# Mutating an antibody against a bacterial DUF1801 domain-containing protein

The starting design is an antibody Fv, numbered sequentially along each chain, that sits across loops and strands of a bacterial DUF1801 domain-containing protein. Every structure and binding outcome here comes from computation, not measurement.

Target: MELTEYLANIPKSRKSRFESIRKRIKILYLKAKESMRYKMPTYEFAEGWVALANQKSYISLYTCSFAHIAEFKDKHGTIKTGRGCINFRDRDEIPLTDLDSVIQSAMEFRH

Starting design: VH: EVQLQQSGTVLARPGASVKMSCEASGYGDESYWVHWVKQRPGQGLEWIGAIDPEQGYTSYIQKFKGKAKLTAVTSTTSVYMELSSLTNEDSAVYYCTLGKFGDAIAYWGQGTLVTVSA VL: EIVLTQSPVTLSVTPGDSVSLSCRASRDVSKYLHWFQQTSHESPRLLIKYASTLESGIPSRFSGSGSGTDFTLSINSVETEDFGMYFCQQNGGDSDTFGGGTKLEIK

Backbone model:
């Protein structure tokens, strides 16, 4: 599945929200490699990466570990998170500027 | 140390279903995906799919969509694969493996042997 | 789906020989190509990740190279425990795929 097809299949009600996060990633990391992994748009900068997925019930921002999202979770406790991902339900207000530090932490991480 | 323990050998008849388990331990607090791999006797490896057990998200290669179903129990380290409408072609060893999203799969279970015979 | 073609299918060598195994991808997988070893009756084990990074605990006689579509696993001075199957695997696409394998056998 190509990225263009993936984006076209995002429900109209979510398209603006999805693109706003994708735009933050691309502004912060203009040269990041954009690819499709497990049918998820994935952004890689050297060894660091994030993935952005349209799921059934929410939009997920994936990172490799909880360390990248811990501060975000602390500040935004009502937004659901996992061990390395942030899950934005359709009713969640997305704090875009607070995502910049998450994206930077993940994209700058070196293994 | 990371360990994956798989459920035991299954003997099944054509048309039946089988459900097998994979329990992971020793990986700490890291996020991980569980992958499933098929190997028929004397044959190569086939990737079936993967599940994020925390989120419940699944990805399957096209061949196994509708044949395999991956599930996980929230709050446990156990994942399951169900194979449906069994045929002789489903007789194989099935491995579960661990890897982080986008990373190499590094830890392998011992395999579950499934034998389908009339 | 990304097809991985391994060659040769079988490679017969004497312990002490140095060998190279090829894996070719049908599409660019960048560095997302990994190598596994499977000796008889065992689960596969990871040897090389990201084309060239040696996994912890794997002997240094194993090495990997390549990017994009053409990849090589090299074994410098084959030991008796090295005989078995070698698979490449990619995770740079929508789904993972394995190559068909190369059998390394004693001559």
């Amino acid at each position: 599945m190509e990225l263009t097809e993936y984006l076209a299949n995002i429900p109209k009600s979510r398209k603006s929200r999805f693109e706003s996060i994708r735009k933050r990633i691309k502004i912060l990391y203009l040269k990041a490699k954009e690819s499709m992994r497990y049918k998820m748009p994935t952004y890689e900068f050297a060894e660091g990466w994030v993935a952005l997925a349209n799921q059934k019930s929410y939009i997920s921002l994936y990172t490799c570990s909880f360390a990248h999202i811990a501060e975000f979770k602390d500040k935004h406790g009502t937004i659901k998170t996992g061990r390395g991902c942030i899950n934005f339900r359709d009713r969640d207000e997305i704090p875009l500027t607070d995502l910049d530090s998450v994206i930077q932490s993940a994209m700058e991480f070196r293994h | 140390e990371v360990q994956l323990q798989q459920s035991g050998t299954v003997l099944a008849r054509p048309g039946a279903s089988v459900k097998m388990s994979c329990e992971a331990s020793g990986y700490g607090d890291e996020s991980y995906w569980v992958h499933w791999v098929k190997q028929r006797p004397g044959q190569g490896l086939e990737w079936i799919g993967a599940i994020d057990p925390e989120q419940g998200y699944t990805s399957y290669i096209q061949k196994f969509k509708g044949k395999a179903k991956l599930t996980a129990v929230t709050s446990t380290t156990s994942v399951y694969m169900e194979l449906s409408s069994l045929t002789n072609e489903d007789s194989a060893v099935y491995y579960c493996t661990l890897g982080k999203f986008g990373d190499a799969i590094a830890y392998w279970g011992q395999g579950t042997l499934v034998t389908v015979s009339a | 789906e990304i097809v991985l073609t391994q060659s040769p299918v079988t490679l017969s060598v004497t312990p002490g020989d140095s060998v190279s195994l090829s894996c070719r991808a049908s599409r660019d997988v960048s560095k997302y190509l990994h190598w596994f070893q499977q000796t008889s009756h065992e689960s596969p084990r990871l040897l090389i990740k990201y084309a060239s990074t040696l996994e912890s605990g794997i002997p240094s006689r194993f090495s990997g190279s390549g990017s994009g579509t053409d990849f090589t696993l090299s074994i410098n001075s084959v030991e008796t425990e090295d005989f078995g199957m070698y698979f490449c695997q990619q995770n740079g696409g929508d789904s993972d795929t394995f190559g068909g394998g190369t059998k390394l056998e004693i001559k």

The third loops of both chains, CDR-H3 and CDR-L3, meet the target loop running from Arg37 to Met40. CDR-H1 and CDR-H2 reach the target's Tyr62, Arg83 and Asn87, while CDR-L1 touches its Arg37 and Glu44. This design is our first lead.

## Heavy-chain glycine 28 to tyrosine

Gly28, in CDR-H1, grazes the target's Arg83. How does a tyrosine mutant fare?

About equally, by prediction, so the lead stands. The new ring finds no lasting contact, suggesting a peripheral position, although heavy-chain Trp33 now touches the target's Tyr38.

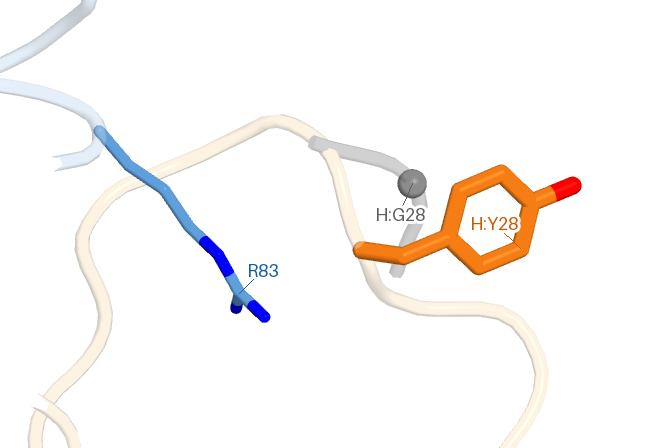
Heavy-chain glycine 28 to tyrosine near Arg83, with the old binder laid onto the new pose, the old side chain gray, the new orange and the target blue. These views use one predicted model apiece and draw its polar contacts as dashes; the discussion ignores those that don't recur across predictions.

## Light-chain glycine 92 to proline

Gly92, in CDR-L3, brushes the target's Arg37. How does a proline mutant bind?

Far more weakly than the current lead, the prediction says, and without a reliable pose. Proline's rigid ring may crowd or distort a loop whose backbone hydrogen-bonds to the target.

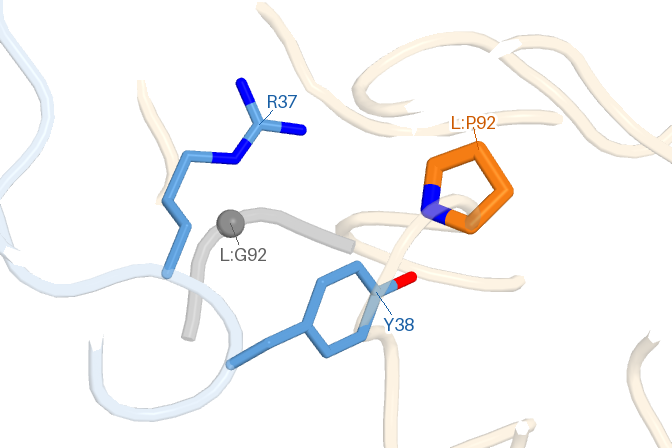
Light-chain glycine 92 to proline, laid onto the earlier pose beside the target's Arg37 and Tyr38.

## Heavy-chain tyrosine 57 to isoleucine

Tyr57, in CDR-H2, lightly touches the target's Gln55 and Tyr62. Does isoleucine increase binding, decrease it or leave it unchanged?

Predicted binding decreases sharply, and no convincing complex forms. Such faint contacts do not explain so large a loss.

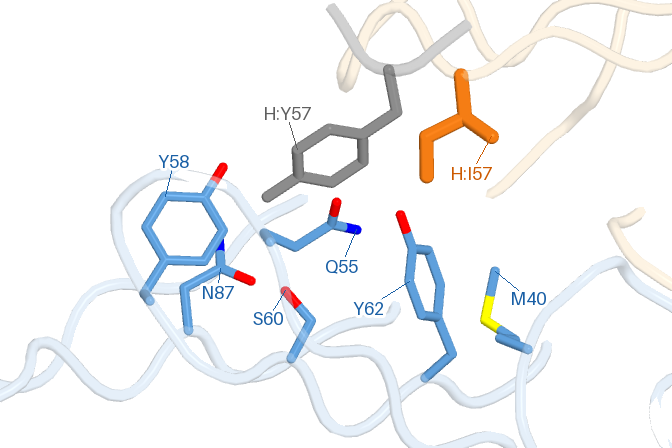
Heavy-chain tyrosine 57 to isoleucine, near the target's Met40, Gln55 and Tyr62.

## Heavy-chain histidine 35 to lysine, light-chain lysine 31 to tyrosine

His35, in CDR-H1, skims the target's Tyr38, and Lys31, in CDR-L1, skims its Ala46 and Glu47. What should we expect from changing both?

Probably much diminished binding, with no trustworthy pose predicted. A lysine charge may be hard to bury at position 35, but this pair cannot assign blame.

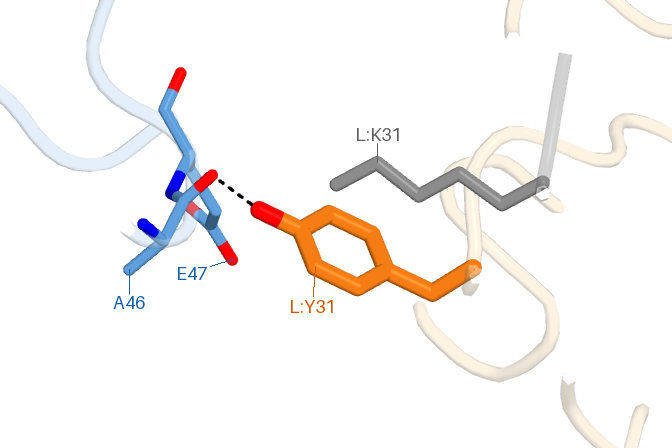
Light-chain lysine 31 to tyrosine, beside the target's Ala46 and Glu47.

## Light-chain lysine 31 to glycine

Would removing just this side chain, which barely reaches the target's Ala46 and Glu47, change binding?

Essentially no, by prediction, and the lead stays. Glycine makes no steady contact. Light-chain Tyr32 gains a hydrogen bond to the target's Arg37, while light-chain Gly93 loses one to its Tyr38. The lysine seems dispensable.

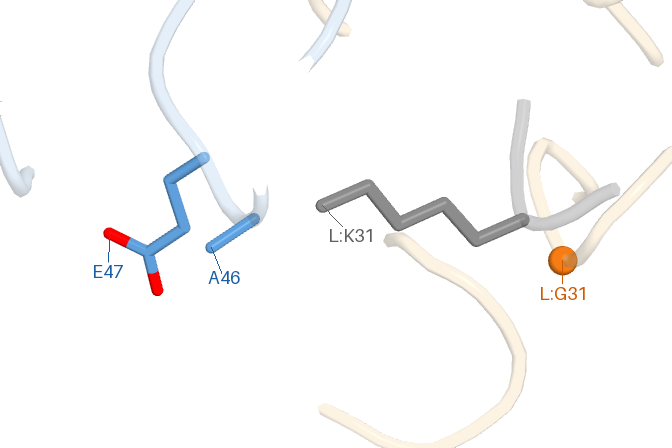
Light-chain lysine 31 to glycine, beside the target's Ala46 and Glu47.

## Light-chain tyrosine 32 to methionine

Tyr32, in CDR-L1, lies against the target's Arg37 and Glu44, hydrogen-bonding to the latter. How does methionine fare?

It is predicted to fare about equally and is not kept. Methionine still covers Arg37, but the Glu44 contacts go, as does the light-chain Gly93 bond to Tyr38. The Glu44 hydrogen bond apparently adds little.

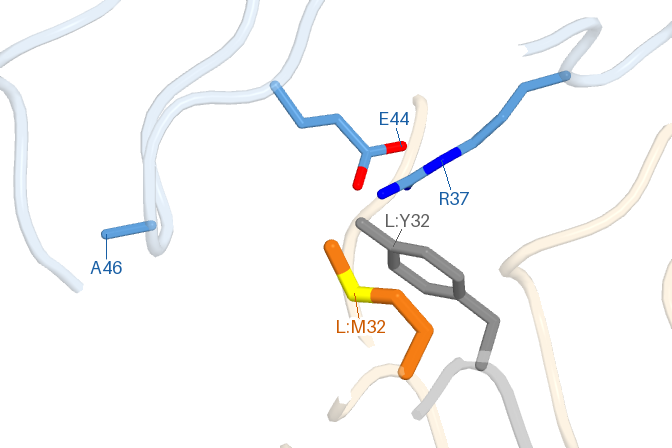
Light-chain tyrosine 32 to methionine, near the target's Arg37 and Glu44.

## Light-chain glycine 92 to histidine

We return to the glycine that brushes the target's Arg37. How does a histidine mutant bind?

Much more weakly in the prediction, which cannot place it with confidence. Histidine lacks proline's backbone constraint, so bulk may be their shared problem.

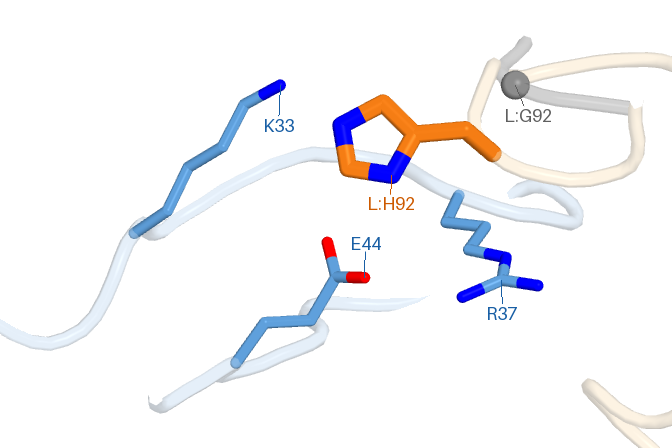
Light-chain glycine 92 to histidine, near the target's Lys33, Arg37 and Glu44.

## Heavy-chain serine 31 to glutamate

Ser31, in CDR-H1, rests against the target's Arg83. Which way does glutamate move binding?

Steeply down, by prediction, leaving no dependable pose. Opposite charges attract, but the longer side chain may not fit where serine does.

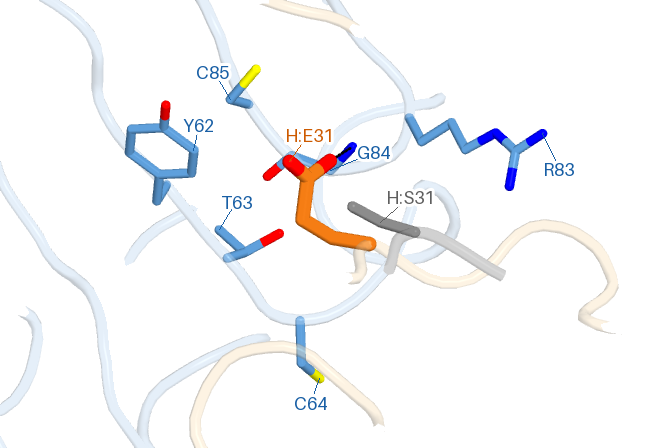
Heavy-chain serine 31 to glutamate, near the target's Tyr62, Cys64 and Arg83.

## Light-chain glycine 92 to alanine

Gly92 still only grazes the target's Arg37. What is the expected outcome with alanine?

Probably improved binding, and this mutant becomes the current lead. Alanine itself just brushes the target's Met36 and Arg37, and the larger changes are in the heavy chain. Tyr57 now hydrogen-bonds to the target's Tyr6 and meets its Ala53. Framework Trp47 trades the target's Tyr38 for Lys39, Ser59 leaves Tyr38, and Ser31 leaves Arg83. A methyl group may be small enough to fit yet steady the loop, favoring this arrangement.

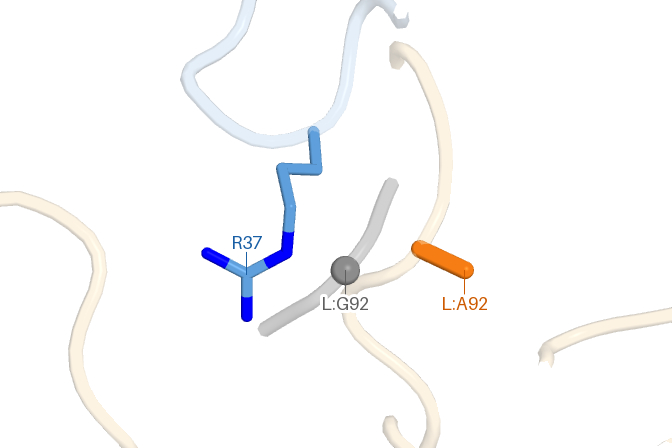
Light-chain glycine 92 to alanine, beside the target's Arg37.

## Heavy-chain tyrosine 57 to alanine

Tyr57 now nestles among the target's Lys39, Met40, Ala53 and Gln55, hydrogen-bonding to Tyr6 and the Lys39 backbone. Would alanine bind any differently?

Yes, far more weakly in the prediction, with no settled pose. A methyl group presumably cannot replace either the ring's packing or the hydroxyl's hydrogen bonding.

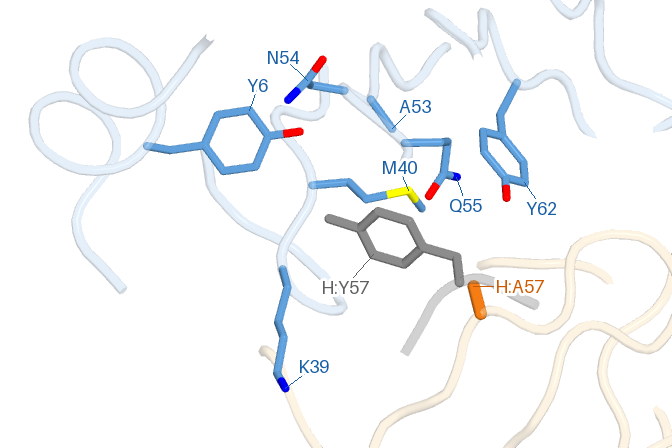
Heavy-chain tyrosine 57 to alanine, among the target's Tyr6, Lys39, Met40 and Ala53.

## Heavy-chain tyrosine 32 to glutamate and tyrosine 57 to threonine

Tyr32, in CDR-H1, has no steady target contact, while Tyr57 spans the target's Tyr6, Lys39 and Met40. How does the double mutant fare?

Far worse, by prediction, and its placement is uncertain. Threonine's hydroxyl probably cannot reach as tyrosine's does, though the glutamate could also contribute.

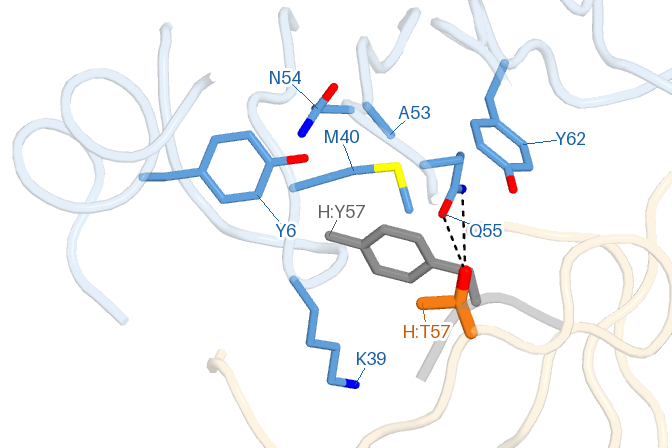
Heavy-chain tyrosine 57 to threonine, among the target's Tyr6, Lys39, Met40 and Ala53.

## Heavy-chain tyrosine 57 to leucine

How does the antibody bind with leucine in Tyr57's place against the target's Lys39, Met40 and Ala53?

Predicted binding is much weaker, again without a credible pose. Hydrophobicity alone seems insufficient, since every substitute tried lacks tyrosine's flat ring and long polar reach.

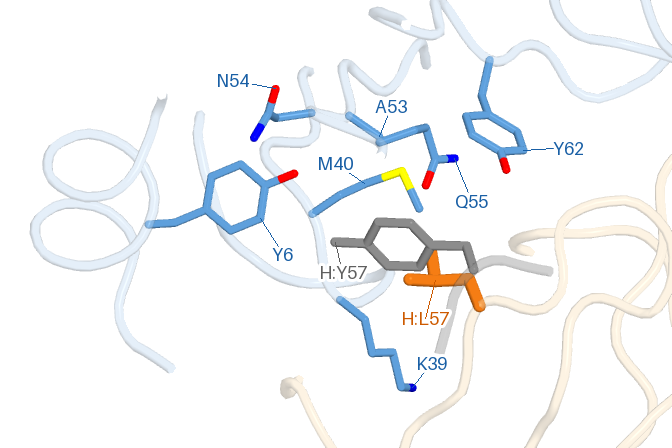
Heavy-chain tyrosine 57 to leucine, among the target's Tyr6, Lys39, Met40 and Ala53.

## Heavy-chain tryptophan 33 to phenylalanine, light-chain aspartate 96 to glutamate

Trp33, in CDR-H1, presses on the target's Lys39 and Met40. Asp96, in CDR-L3, forms a salt bridge with that lysine. Do these mutations raise binding, lower it or neither?

Predicted binding increases greatly, and both enter the current lead. Phe33 lies against Tyr38 and Lys39, while Glu96 keeps the salt bridge and adds packing on Lys39. Heavy-chain Tyr32 gains contact with the target's Arg83, although light-chain hydrogen bonds to its Glu2, Lys39 and Glu44 disappear. A smaller ring and a longer acid may enclose the lysine better, but neither can take sole credit.

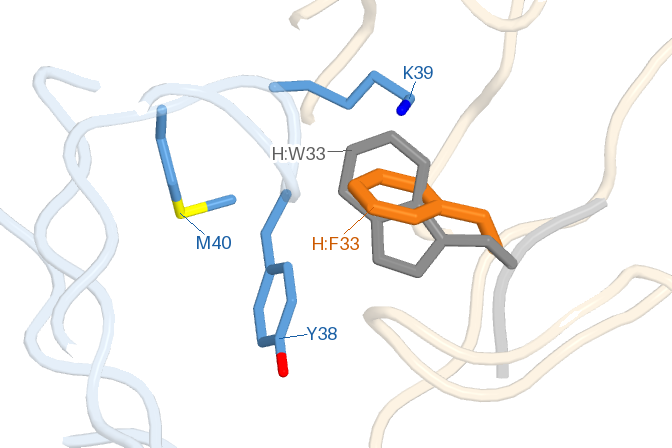
Heavy-chain tryptophan 33 to phenylalanine, beside the target's Tyr38, Lys39 and Met40.

## Light-chain tyrosine 32 to tryptophan

In the current lead, Tyr32 leans on the target's Arg37. What should we expect from tryptophan?

Probably greatly diminished binding. Tryptophan keeps Arg37 and adds packing and a hydrogen bond with Glu44. However, heavy-chain Phe33 loses the target's Tyr38, and heavy-chain Tyr57 loses its Tyr6 and Ala53. The larger ring may buy local contacts at the expense of more valuable ones elsewhere.

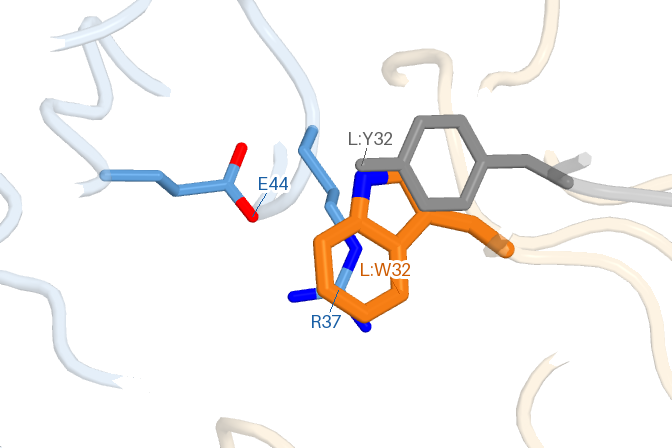
Light-chain tyrosine 32 to tryptophan, beside the target's Arg37 and Glu44.

## Heavy-chain tyrosine 32 to leucine and serine 59 to glutamine

Tyr32 now touches the target's Arg83, and Ser59, in CDR-H2, touches its Lys39. Would this pair of mutations alter binding?

Yes, it is predicted to be far weaker, with no clear pose. Losing the ring beside Arg83 or crowding Lys39 could each be responsible.

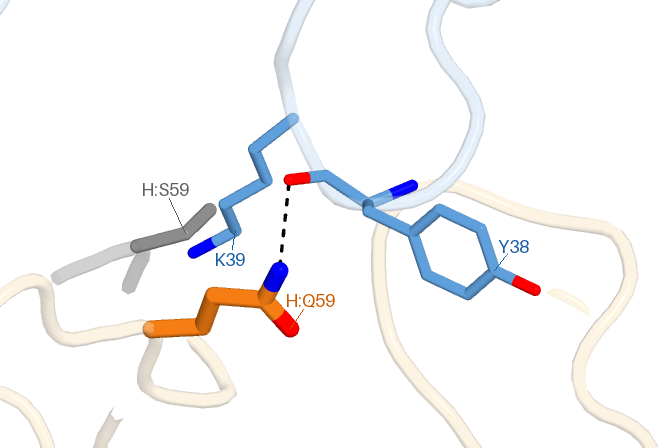
Heavy-chain serine 59 to glutamine, near the target's Tyr38 and Lys39.

## Light-chain alanine 92 to leucine

Ala92 barely reaches the target's Arg37. How does leucine fare?

Much worse, by prediction. The antibody shifts, and leucine finds no steady partner. Light-chain Asn91 loses its hydrogen bonds to Arg37, and heavy-chain Tyr57 its bond to the target's Tyr6. Together with proline and histidine, this suggests room for only a tiny side chain.

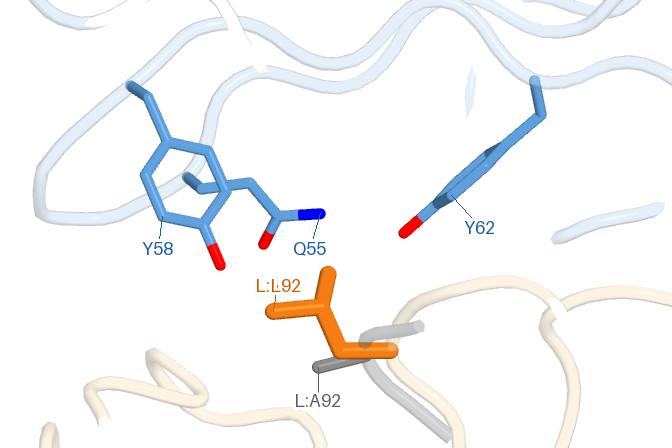
Light-chain alanine 92 to leucine, with the old binder laid onto the new pose near the target's Gln55, Tyr58 and Tyr62.

## Heavy-chain phenylalanine 33 to tryptophan, light-chain alanine 92 to glycine

Phe33 contacts the target's Tyr38 and Lys39, and Ala92 skims its Arg37. How does the antibody bind with both reverted?

Far more weakly than the current lead, the prediction says. Trp33 meets Tyr38, Met40 and Tyr62 but not Lys39, and Gly92 still grazes Arg37. In the heavy chain, Trp47 loses Lys39, Tyr57 loses Tyr6, and Lys65 approaches the like-charged Lys39. Light-chain Glu96 remains, so it apparently cannot sustain the lead's arrangement alone.

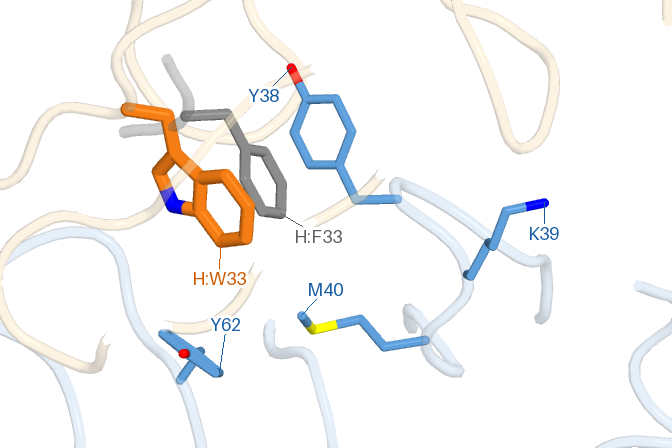
Heavy-chain phenylalanine 33 to tryptophan, near the target's Tyr38, Lys39, Met40 and Tyr62.

## Heavy-chain serine 59 to glutamate

Ser59 sits against the target's Lys39. Does glutamate increase binding, decrease it or leave it unchanged?

Predicted binding decreases markedly, and no reliable pose emerges. The lysine already pairs with light-chain Glu96, and glutamate, like glutamine, may be too long for this spot.

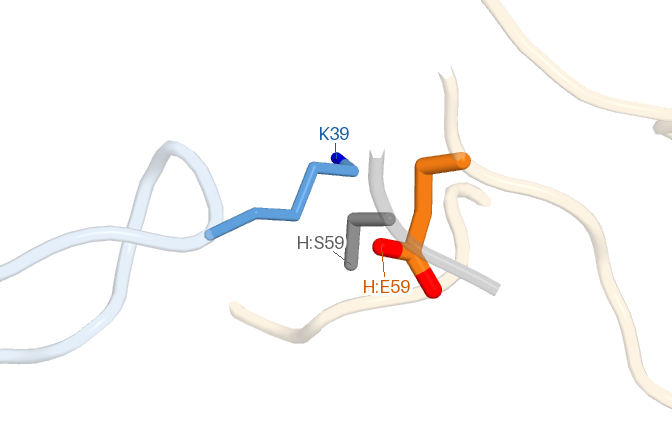
Heavy-chain serine 59 to glutamate, beside the target's Lys39.

## The resulting design and what the target wants

The best design carries heavy-chain tryptophan 33 to phenylalanine, light-chain glycine 92 to alanine and light-chain aspartate 96 to glutamate. It is predicted to bind far better than the start, with a confidently modelled interface.

Final design: VH: EVQLQQSGTVLARPGASVKMSCEASGYGDESYFVHWVKQRPGQGLEWIGAIDPEQGYTSYIQKFKGKAKLTAVTSTTSVYMELSSLTNEDSAVYYCTLGKFGDAIAYWGQGTLVTVSA VL: EIVLTQSPVTLSVTPGDSVSLSCRASRDVSKYLHWFQQTSHESPRLLIKYASTLESGIPSRFSGSGSGTDFTLSINSVETEDFGMYFCQQNAGDSETFGGGTKLEIK

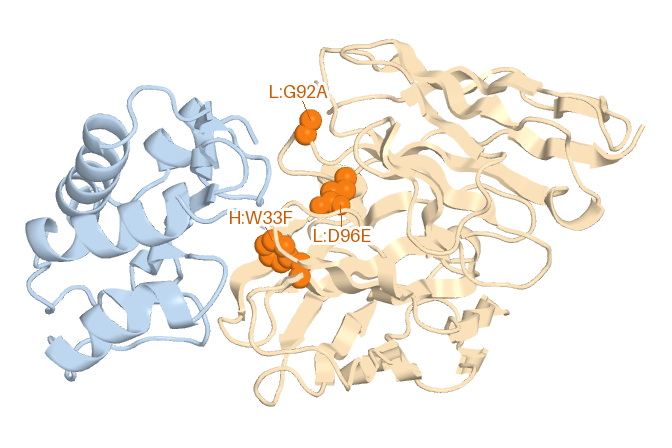
The final complex, with the target pale blue, the binder pale orange and side chains that differ from the start as orange spheres.

The predictions favor a close fit around the target's Arg37 to Met40 loop. Its Lys39 is enclosed by aromatic heavy-chain Phe33, Trp47 and Tyr57, small heavy-chain Ser59 and acidic light-chain Glu96. Tyr57 also hydrogen-bonds to the target's Tyr6, and no tested substitute replaces it. Light-chain position 92 does best with alanine, next to Asn91, which hydrogen-bonds to Arg37.

Other contacts support this core, though they were never mutated. Heavy-chain Phe101 covers the target's Tyr38, Met40, Trp49 and Tyr62. Acidic heavy-chain Asp52 and Glu54 engage its Arg83, and polar heavy-chain Gln55 bonds to its Tyr58 and Asn87.

The predictions disfavor anything larger than alanine at light-chain 92, tryptophan at light-chain 32, and glutamate at heavy-chain 31 or 59. A nearby opposite charge or an extra hydrogen bond appears to be worth little if it disturbs the fit around the target's Lys39.